Scientist: The target is the anti-sigma factor antagonist from Thiorhodovibrio: MMPSNGQHLDRNTNSMDILVEKQSDALVFVIKGRLDGSTAPRLQEQLISQLAAAPVVILDCAALDYISSAGLRVLLLATKECKKAKRPFGICNLQNEVQEVFKMSGFSSIIGIFDSREQALEKLVPPA

The starting binder is a nanobody, numbered sequentially rather than by an antibody scheme: EVQLVESGGGLVQPGGSLRLSCTTSTSVSSFYFVGWYRQAPGKQRELVASILNNGKKNYADSMKGRFTISRDNARNTVFLEMNNLTTEDTAVYYCNAMDDDDDDYVPEYWGQGTQVTVSS

Folding the sequences together gives this model.
């Protein structure tokens, strides 16, 4: 159960924007704002509904300012779902404070972290 | 029905030590992730230490050498040893666990929290 009280999750969904782009053979989720208990369910839903749209999945986090345990949970689920679907998955452009959270969680050892979207594409998208 | 119960909080003077315990109602080794979070008044809840099912331990840089996380599988307990405490460590400390046995769902559990107060 999340530590948040009540159902204020819907009231805070405007604190995160998701843009879904297709680039080469990758589906790129561009995340802006906060990935917390009020916004994480929306990312989870968009991920699950669009997994089949491309063979590679990338989260571009250049504008991601904050991540909570609920956000980390969604990223673990995304890793599991992409592994099950045999779709490479990676995250790029983490800001320093968010990158520290990934380090503290230990999830950097199981999720591909890249400095840039271009690096993520180079490493995850098979050569033509 | 999974329960996490924290204990070991209390009042301690600066420079002191505490050991927090998180006892789980199921096998603690079944969780992919167990983390200690804290929340000071007026602050957002923050992760301070974690231990993965493979035993890897992770810490916030600000905790350098002061905090130690460990797991006792026989007692279904995860510990947080806290040394050289300062008033900035005053917070409610929460145990969090994530299970990864389910392909379509990642169950997440929280304890009720235990208060740590560092004050002269």
């Amino acid at each position: 159960m999340m530590p948040s009280n009540g159902q204020h999750l819907d009231r805070n969904t405007n604190s995160m924007d998701i843009l879904v782009e297709k680039q080469s053979d990758a589906l790129v989720f561009v995340i802006k704002g906060r990935l917390d208990g009020s916004t994480a369910p929306r990312l989870q839903e968009q991920l699950i509904s669009q997994l089949a749209a491309a063979p590679v999945v990338i989260l571009d986090c250049a504008a991601l300012d904050y991540i909570s345990s609920a956000g980390l949970r969604v990223l673990l689920l995304a890793t599991k779902e992409c592994k099950k679907a045999k779709r490479p998955f990676g995250i790029c452009n983490l800001q320093n404070e968010v990158q520290e959270v990934f380090k503290m969680s230990g999830f950097s050892s199981i999720i591909g972290i890249f400095d840039s979207r271009e690096q993520a594409l180079e490493k995850l998208v098979p050569p033509a | 029905e999974v329960q996490l119960v924290e204990s070991g909080g209390g009042l301690v003077q600066p420079g002191g030590s505490l050991r927090l315990s998180c006892t789980t109602s199921t096998s603690v080794s079944s969780f992919y992730f167990v983390g200690w979070y804290r929340q000071a008044p007026g602050k957002q809840r923050e992760l301070v230490a974690s231990i993965l099912n493979n035993g890897k331990k992770n810490y916030a840089d600000s905790m350098k050498g002061r905090f130690t996380i460990s797991r006792d599988n026989a007692r279904n307990t995860v510990f947080l040893e806290m040394n050289n405490l300062t008033t900035e460590d005053t917070a409610v400390y929460y145990c969090n666990a994530m299970d990864d046995d389910d392909d379509d769902y990642v169950p997440e559990y929280w304890g009720q929290g235990t208060q740590v107060t560092v004050s002269s």

Colleague: All structures and binding outcomes here are computational estimates, and none has been measured.

Scientist: The first swap is Phe33→Arg in the binder's CDR1, where the ring rests against target Ser105 and Phe107. Does binding go down?

Colleague: No, it is predicted to stay level, so the starting design remains our reference. Arg33 keeps both contacts and adds a hydrogen bond to the Ser105 backbone, suggesting that this position doesn't need a ring.

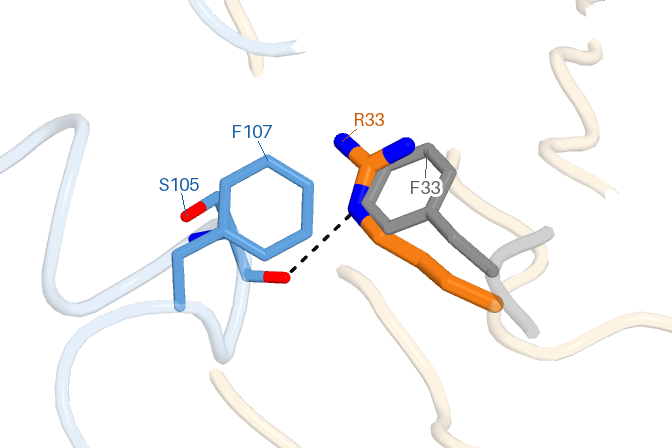
Phe33→Arg beside target Ser105 and Phe107, with the old side chain gray, the new one orange and target residues blue. In every panel, a dashed line is a polar contact in that particular model; the description keeps to bonds found in a majority of the models.

Scientist: How does binding shift with Phe33→Ser, Ser50→Ile and Leu52→Ser? In CDR2, Ser50 hydrogen-bonds to the backbone of target Met104 and Ser105, and Leu52 touches target Gly106.

Colleague: The prediction shifts sharply downward, and the reference stays. No reliable pose emerges. Shrinking two side chains and removing a hydrogen-bonding hydroxyl may loosen this patch, but the effects can't be separated.

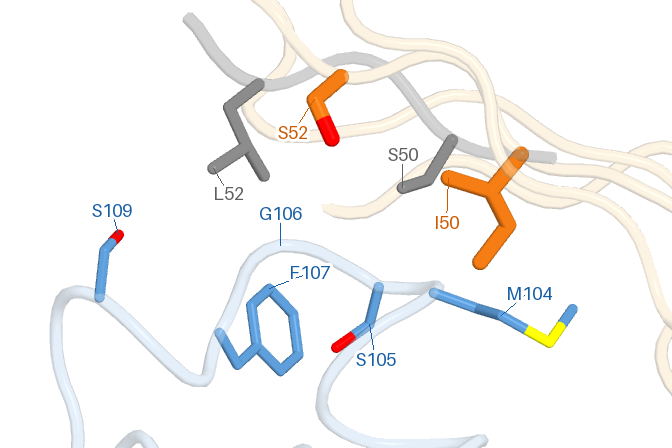
Ser50→Ile and Leu52→Ser with target Met104, Ser105, Gly106 and Phe107.

Scientist: Classify Phe33→Trp with Asn58→Phe as enhancing, reducing or neutral for affinity. Both old residues touch target Ser105, and Asn58 also meets target Met104.

Colleague: Affinity-reducing, as modelled, so neither is kept. The binder's placement is uncertain, though two bulkier side chains could crowd this stretch of the target.

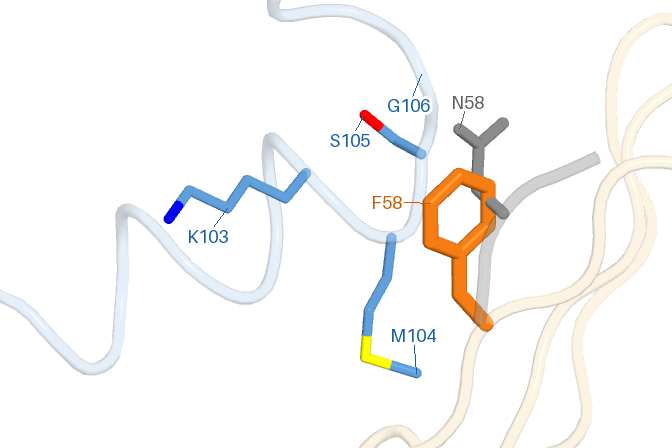
Asn58→Phe with target Lys103, Met104, Ser105 and Gly106.

Scientist: In CDR3, Val106 lies against target Arg73, Leu76 and Leu77, while Glu108 forms a salt bridge with that arginine and a hydrogen bond with target Ser69. Tell me whether Val106→Met plus Glu108→Phe affects binding.

Colleague: It seems to: predicted binding weakens greatly, and both are dropped. There is no dependable structure, but phenylalanine can make neither of the glutamate's polar interactions, and methionine may fit poorly where compact valine sits.

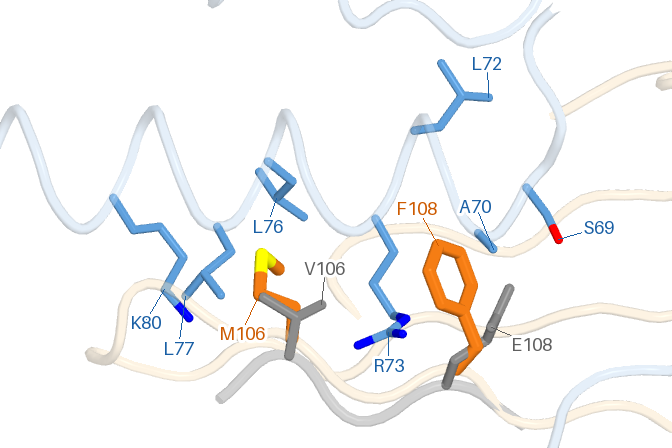
Val106→Met and Glu108→Phe overlaid on the reference pose, with target Ser69, Arg73, Leu76 and Leu77.

Scientist: Is Leu52→Tyr with Tyr109→Leu an upgrade or a downgrade? Leu52 meets target Gly106, and binder Tyr109 has no consistent target contact.

Colleague: A large predicted downgrade, so the reference holds. With no trustworthy pose, contacts can't explain it. Tyrosine might be too bulky at 52, or Tyr109 might support the shape of CDR3.

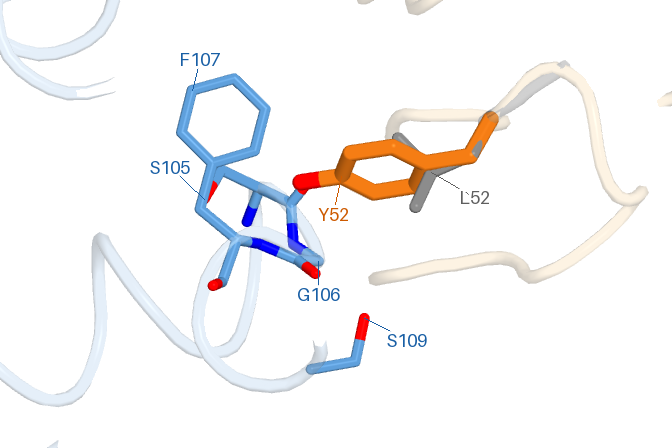
Leu52→Tyr overlaid on the reference pose, with target Ser105, Gly106, Phe107 and Ser109.

Scientist: After Val106→Arg alone, replacing the valine against target Arg73, Leu76 and Leu77, does binding go down?

Colleague: Yes, it is computed to go down, and valine stays. The pose is unresolved, but a long, positive side chain probably suits neither the two leucines nor the target's own arginine.

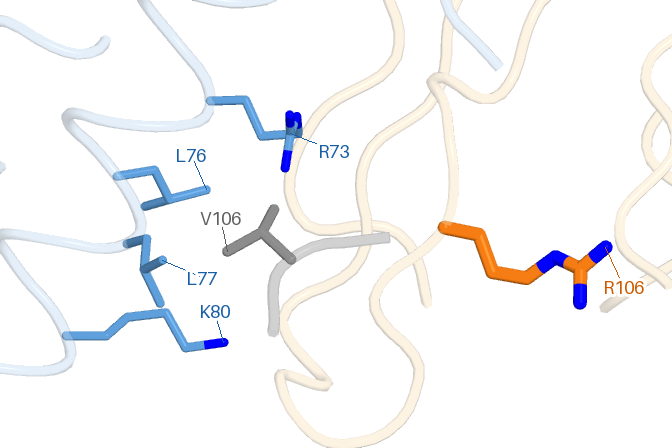
Val106→Arg overlaid on the reference pose, with target Arg73, Leu76, Leu77 and Lys80.

Scientist: How does binding shift, if at all, with Glu108→Gln and Tyr109→Arg? Of the two old residues, only the glutamate steadily engages the target, at Ser69 and Arg73.

Colleague: Far downward in the prediction, with no settled pose, so both are discarded. Removing a negative charge and adding a positive one next door plausibly disfavors the approach to target Arg73, though either swap could be responsible.

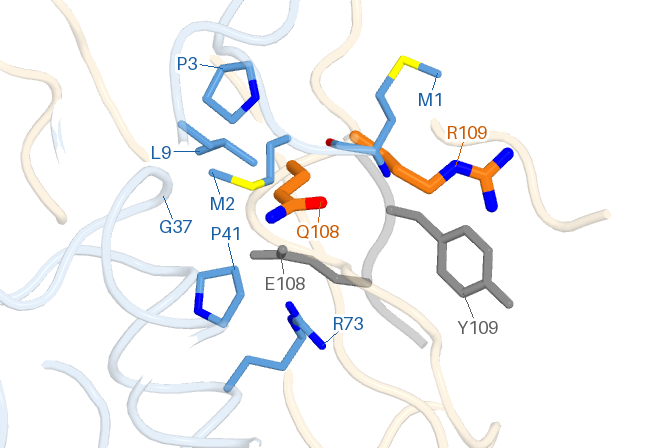
Glu108→Gln and Tyr109→Arg overlaid on the reference pose, with target residues including Gly37, Pro41 and Arg73.

Scientist: How would you classify Asp100→Ala with Tyr105→Phe? In CDR3, Asp100 rests on target Lys80, and Tyr105 only grazes target Arg73, Leu77 and Lys80.

Colleague: Affinity-enhancing, by prediction, and this variant becomes the reference. The Ala100 backbone hydrogen-bonds to target Lys80, while Phe105 just brushes Leu77. Binder Tyr32 gains a bond to the target's Gly106 backbone, although some packing against target Leu76, Ser105 and Phe107 is lost. Shedding polar groups may let the acidic CDR3 settle better, but neither swap is isolated.

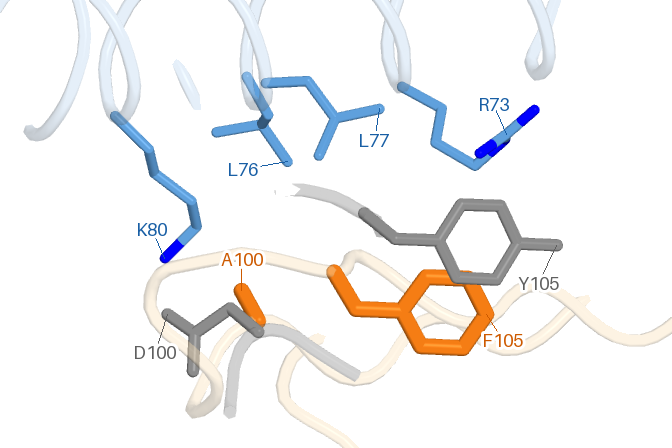
Asp100→Ala and Tyr105→Phe with target Arg73, Leu76, Leu77 and Lys80.

Scientist: Binder Asp103 hardly reaches target Lys80 and Lys84. Tell me whether Asp103→Glu affects binding.

Colleague: It seems to: modelled binding improves, and the swap joins the reference. Glu103 now lies against Lys84. The charge is unchanged, so the extra methylene probably supplies the reach to meet the lysine.

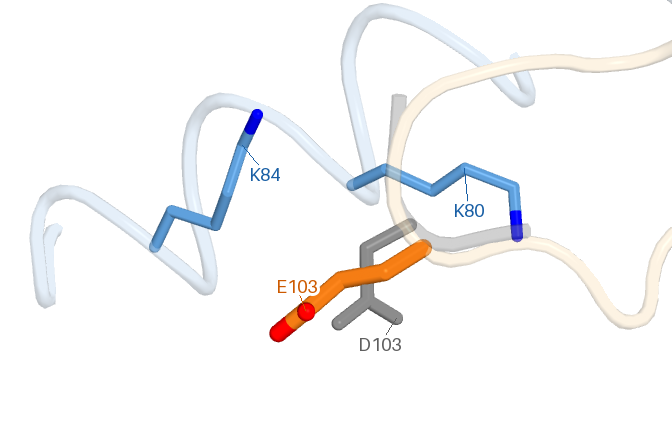
Asp103→Glu with target Lys80 and Lys84.

Scientist: Next come Tyr32→Trp, Asn96→Val and Glu103→Gln. Tyr32 now touches target Gly106, Phe107 and Ile110, and hydrogen-bonds to Ser109 and the Gly106 backbone. Asn96 skims target Ser69, and Glu103 meets target Lys84. Upgrade or downgrade?

Colleague: A steep downgrade in expected binding, and none is retained. No clear pose shows why. Tryptophan may disrupt the tyrosine's hydrogen bonding, valine removes a polar group near Ser69, and glutamine gives up the charge facing Lys84.

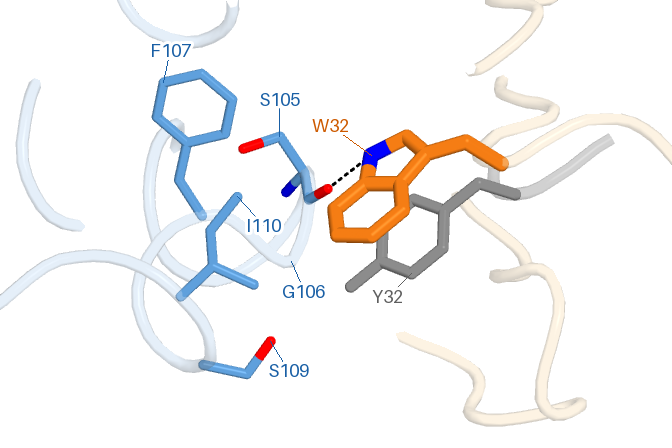
Tyr32→Trp with target Gly106, Phe107, Ser109 and Ile110.

Scientist: Does binding drop after Met98→Leu and Phe105→Glu? Met98 sits against target Ser69 and Phe107, while Phe105 lightly touches target Leu77 and Lys80.

Colleague: No, it is predicted to stay about level, so the reference is unchanged. Leu98 contacts target Arg73 instead, and Glu105 remains peripheral. Binder Trp110 gains contact with target Ser69, but binder Leu52 loses target Gly106. Such gains and losses may cancel.

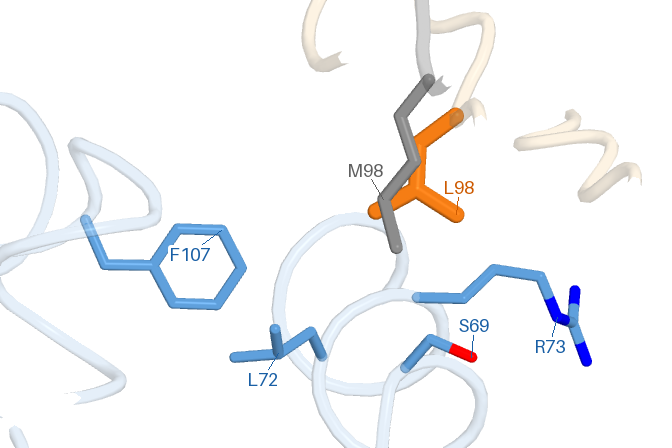
Met98→Leu with target Ser69, Leu72, Arg73 and Phe107.

Scientist: How does binding shift when Met98→Leu comes with Phe33→Met and Asn58→Gly? Met98 again starts against target Ser69 and Phe107. Phe33 touches target Ser105, and Asn58 contacts target Met104 and bonds to its backbone.

Colleague: It shifts upward in the prediction, and all three enter the reference. Met33 keeps the Ser105 contact, Gly58 nearly lets go of Met104, and Leu98 meets target Arg73. Binder Tyr32 trades target Gly106 and Ile110 for Leu76 and a bond to the Ser105 backbone. Less bulk at 33 and 58 may let the binder reseat, though no single swap can be credited.

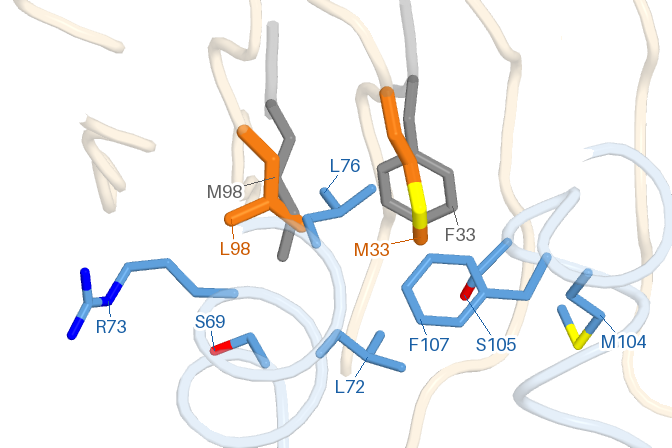
Met98→Leu and Phe33→Met with target Ser69, Arg73, Leu76, Ser105 and Phe107.

Scientist: Classify Asp101→Ser, Phe105→Glu and Pro107→Gly together. Binder Asp101 and Pro107 have no lasting target contact, and Phe105 only skims target Leu77 and Lys80.

Colleague: Affinity-enhancing, as computed, giving a new reference. The swapped residues gain no contacts themselves. However, binder Asn96 now hydrogen-bonds to target Ser69, Leu98 reaches target Leu76, and Glu108 bonds to the target's Ala70 backbone. The benefit looks indirect, perhaps because a more flexible CDR3 positions those residues better.

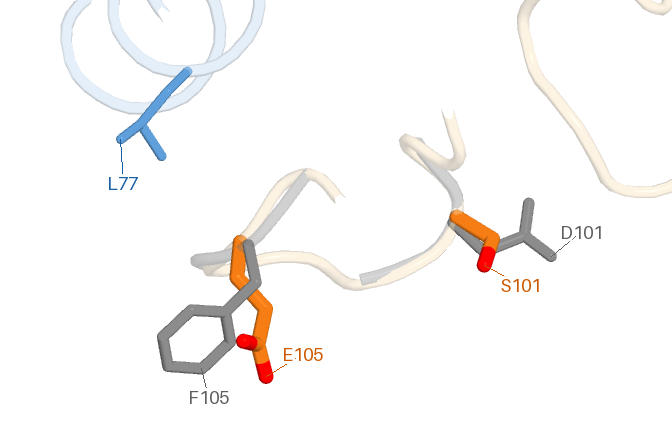
Phe105→Glu and Asp101→Ser with target Leu77.

Scientist: Does Tyr59→Ile affect binding? This CDR2 tyrosine makes only glancing contact with target Met104.

Colleague: It doesn't appear to in the prediction, and the reference keeps tyrosine. Ile59 is just as marginal to Met104, which probably explains the indifference.

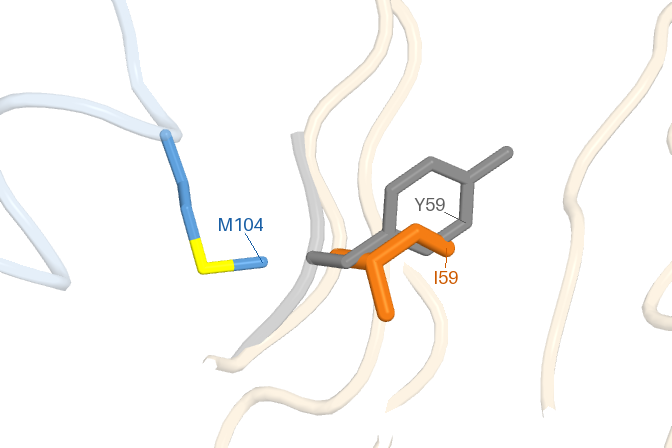
Tyr59→Ile with target Met104.

Scientist: Is Tyr32→Leu with Ser50→Gln an upgrade or a downgrade? Tyr32 lies against target Leu76, Ser105 and Ile110 and bonds to the Ser105 backbone, while Ser50 bonds to the target's Met104 backbone.

Colleague: A major predicted downgrade, so neither is adopted. The modelled binder sits differently, with Leu32 against target Leu27 and Gln50, and its own Gln50 against target Leu19 and bonded to the Val20 backbone. Losing both hydroxyls may undo its hold on the original site.

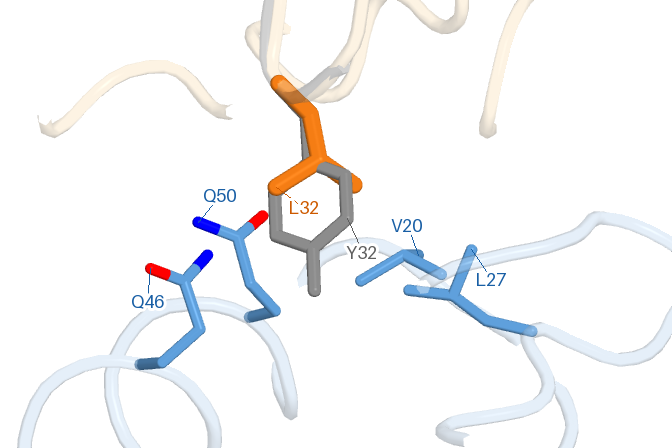
Tyr32→Leu with the reference binder overlaid on the variant's pose, beside target Val20, Leu27, Gln46 and Gln50.

Scientist: Which design is best overall?

Colleague: The current reference, which is predicted to bind far better than the start. It carries Phe33→Met, Asn58→Gly, Met98→Leu, Asp100→Ala, Asp101→Ser, Asp103→Glu, Tyr105→Glu and Pro107→Gly.

Its sequence is: EVQLVESGGGLVQPGGSLRLSCTTSTSVSSFYMVGWYRQAPGKQRELVASILNNGKKGYADSMKGRFTISRDNARNTVFLEMNNLTTEDTAVYYCNALDASDEDEVGEYWGQGTQVTVSS

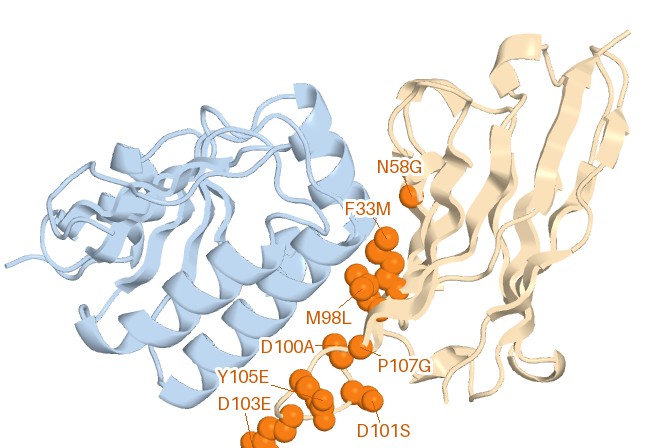
The final complex, with the target pale blue, the binder pale orange and side chains that differ from the start as orange spheres.

Scientist: What does this target want from a binder?

Colleague: The predictions favor a hold on two patches. Along the target's helical face from Ser69 to Lys84, they favor modest hydrophobic side chains, binder Leu98 and Val106, against Arg73 and Leu76. Polar groups flank these: binder Asn96 and Glu108 hydrogen-bond to target Ser69, the backbone at 100 and 102 bonds to target Lys80, and acidic Glu103 and Asp104 meet target Lys84. The longer acid at 103 is the only gain traced to a single swap.

Around target Met104 to Ile110, they favor keeping binder Tyr32 and Ser50 for hydrogen bonds to the target's backbone, with Leu52 alongside. Binder positions 33, 59 and 105 are more forgiving, and CDR3 positions with little direct contact are worth varying.

They disfavor arginine at binder 106 and paired bulky rings at 33 and 58. Every variant replacing Tyr32, Ser50, Leu52 or Glu108 also has much weaker predicted binding. Those swaps always come with others, so the individual blame is uncertain, but the cautious choice is to preserve all four.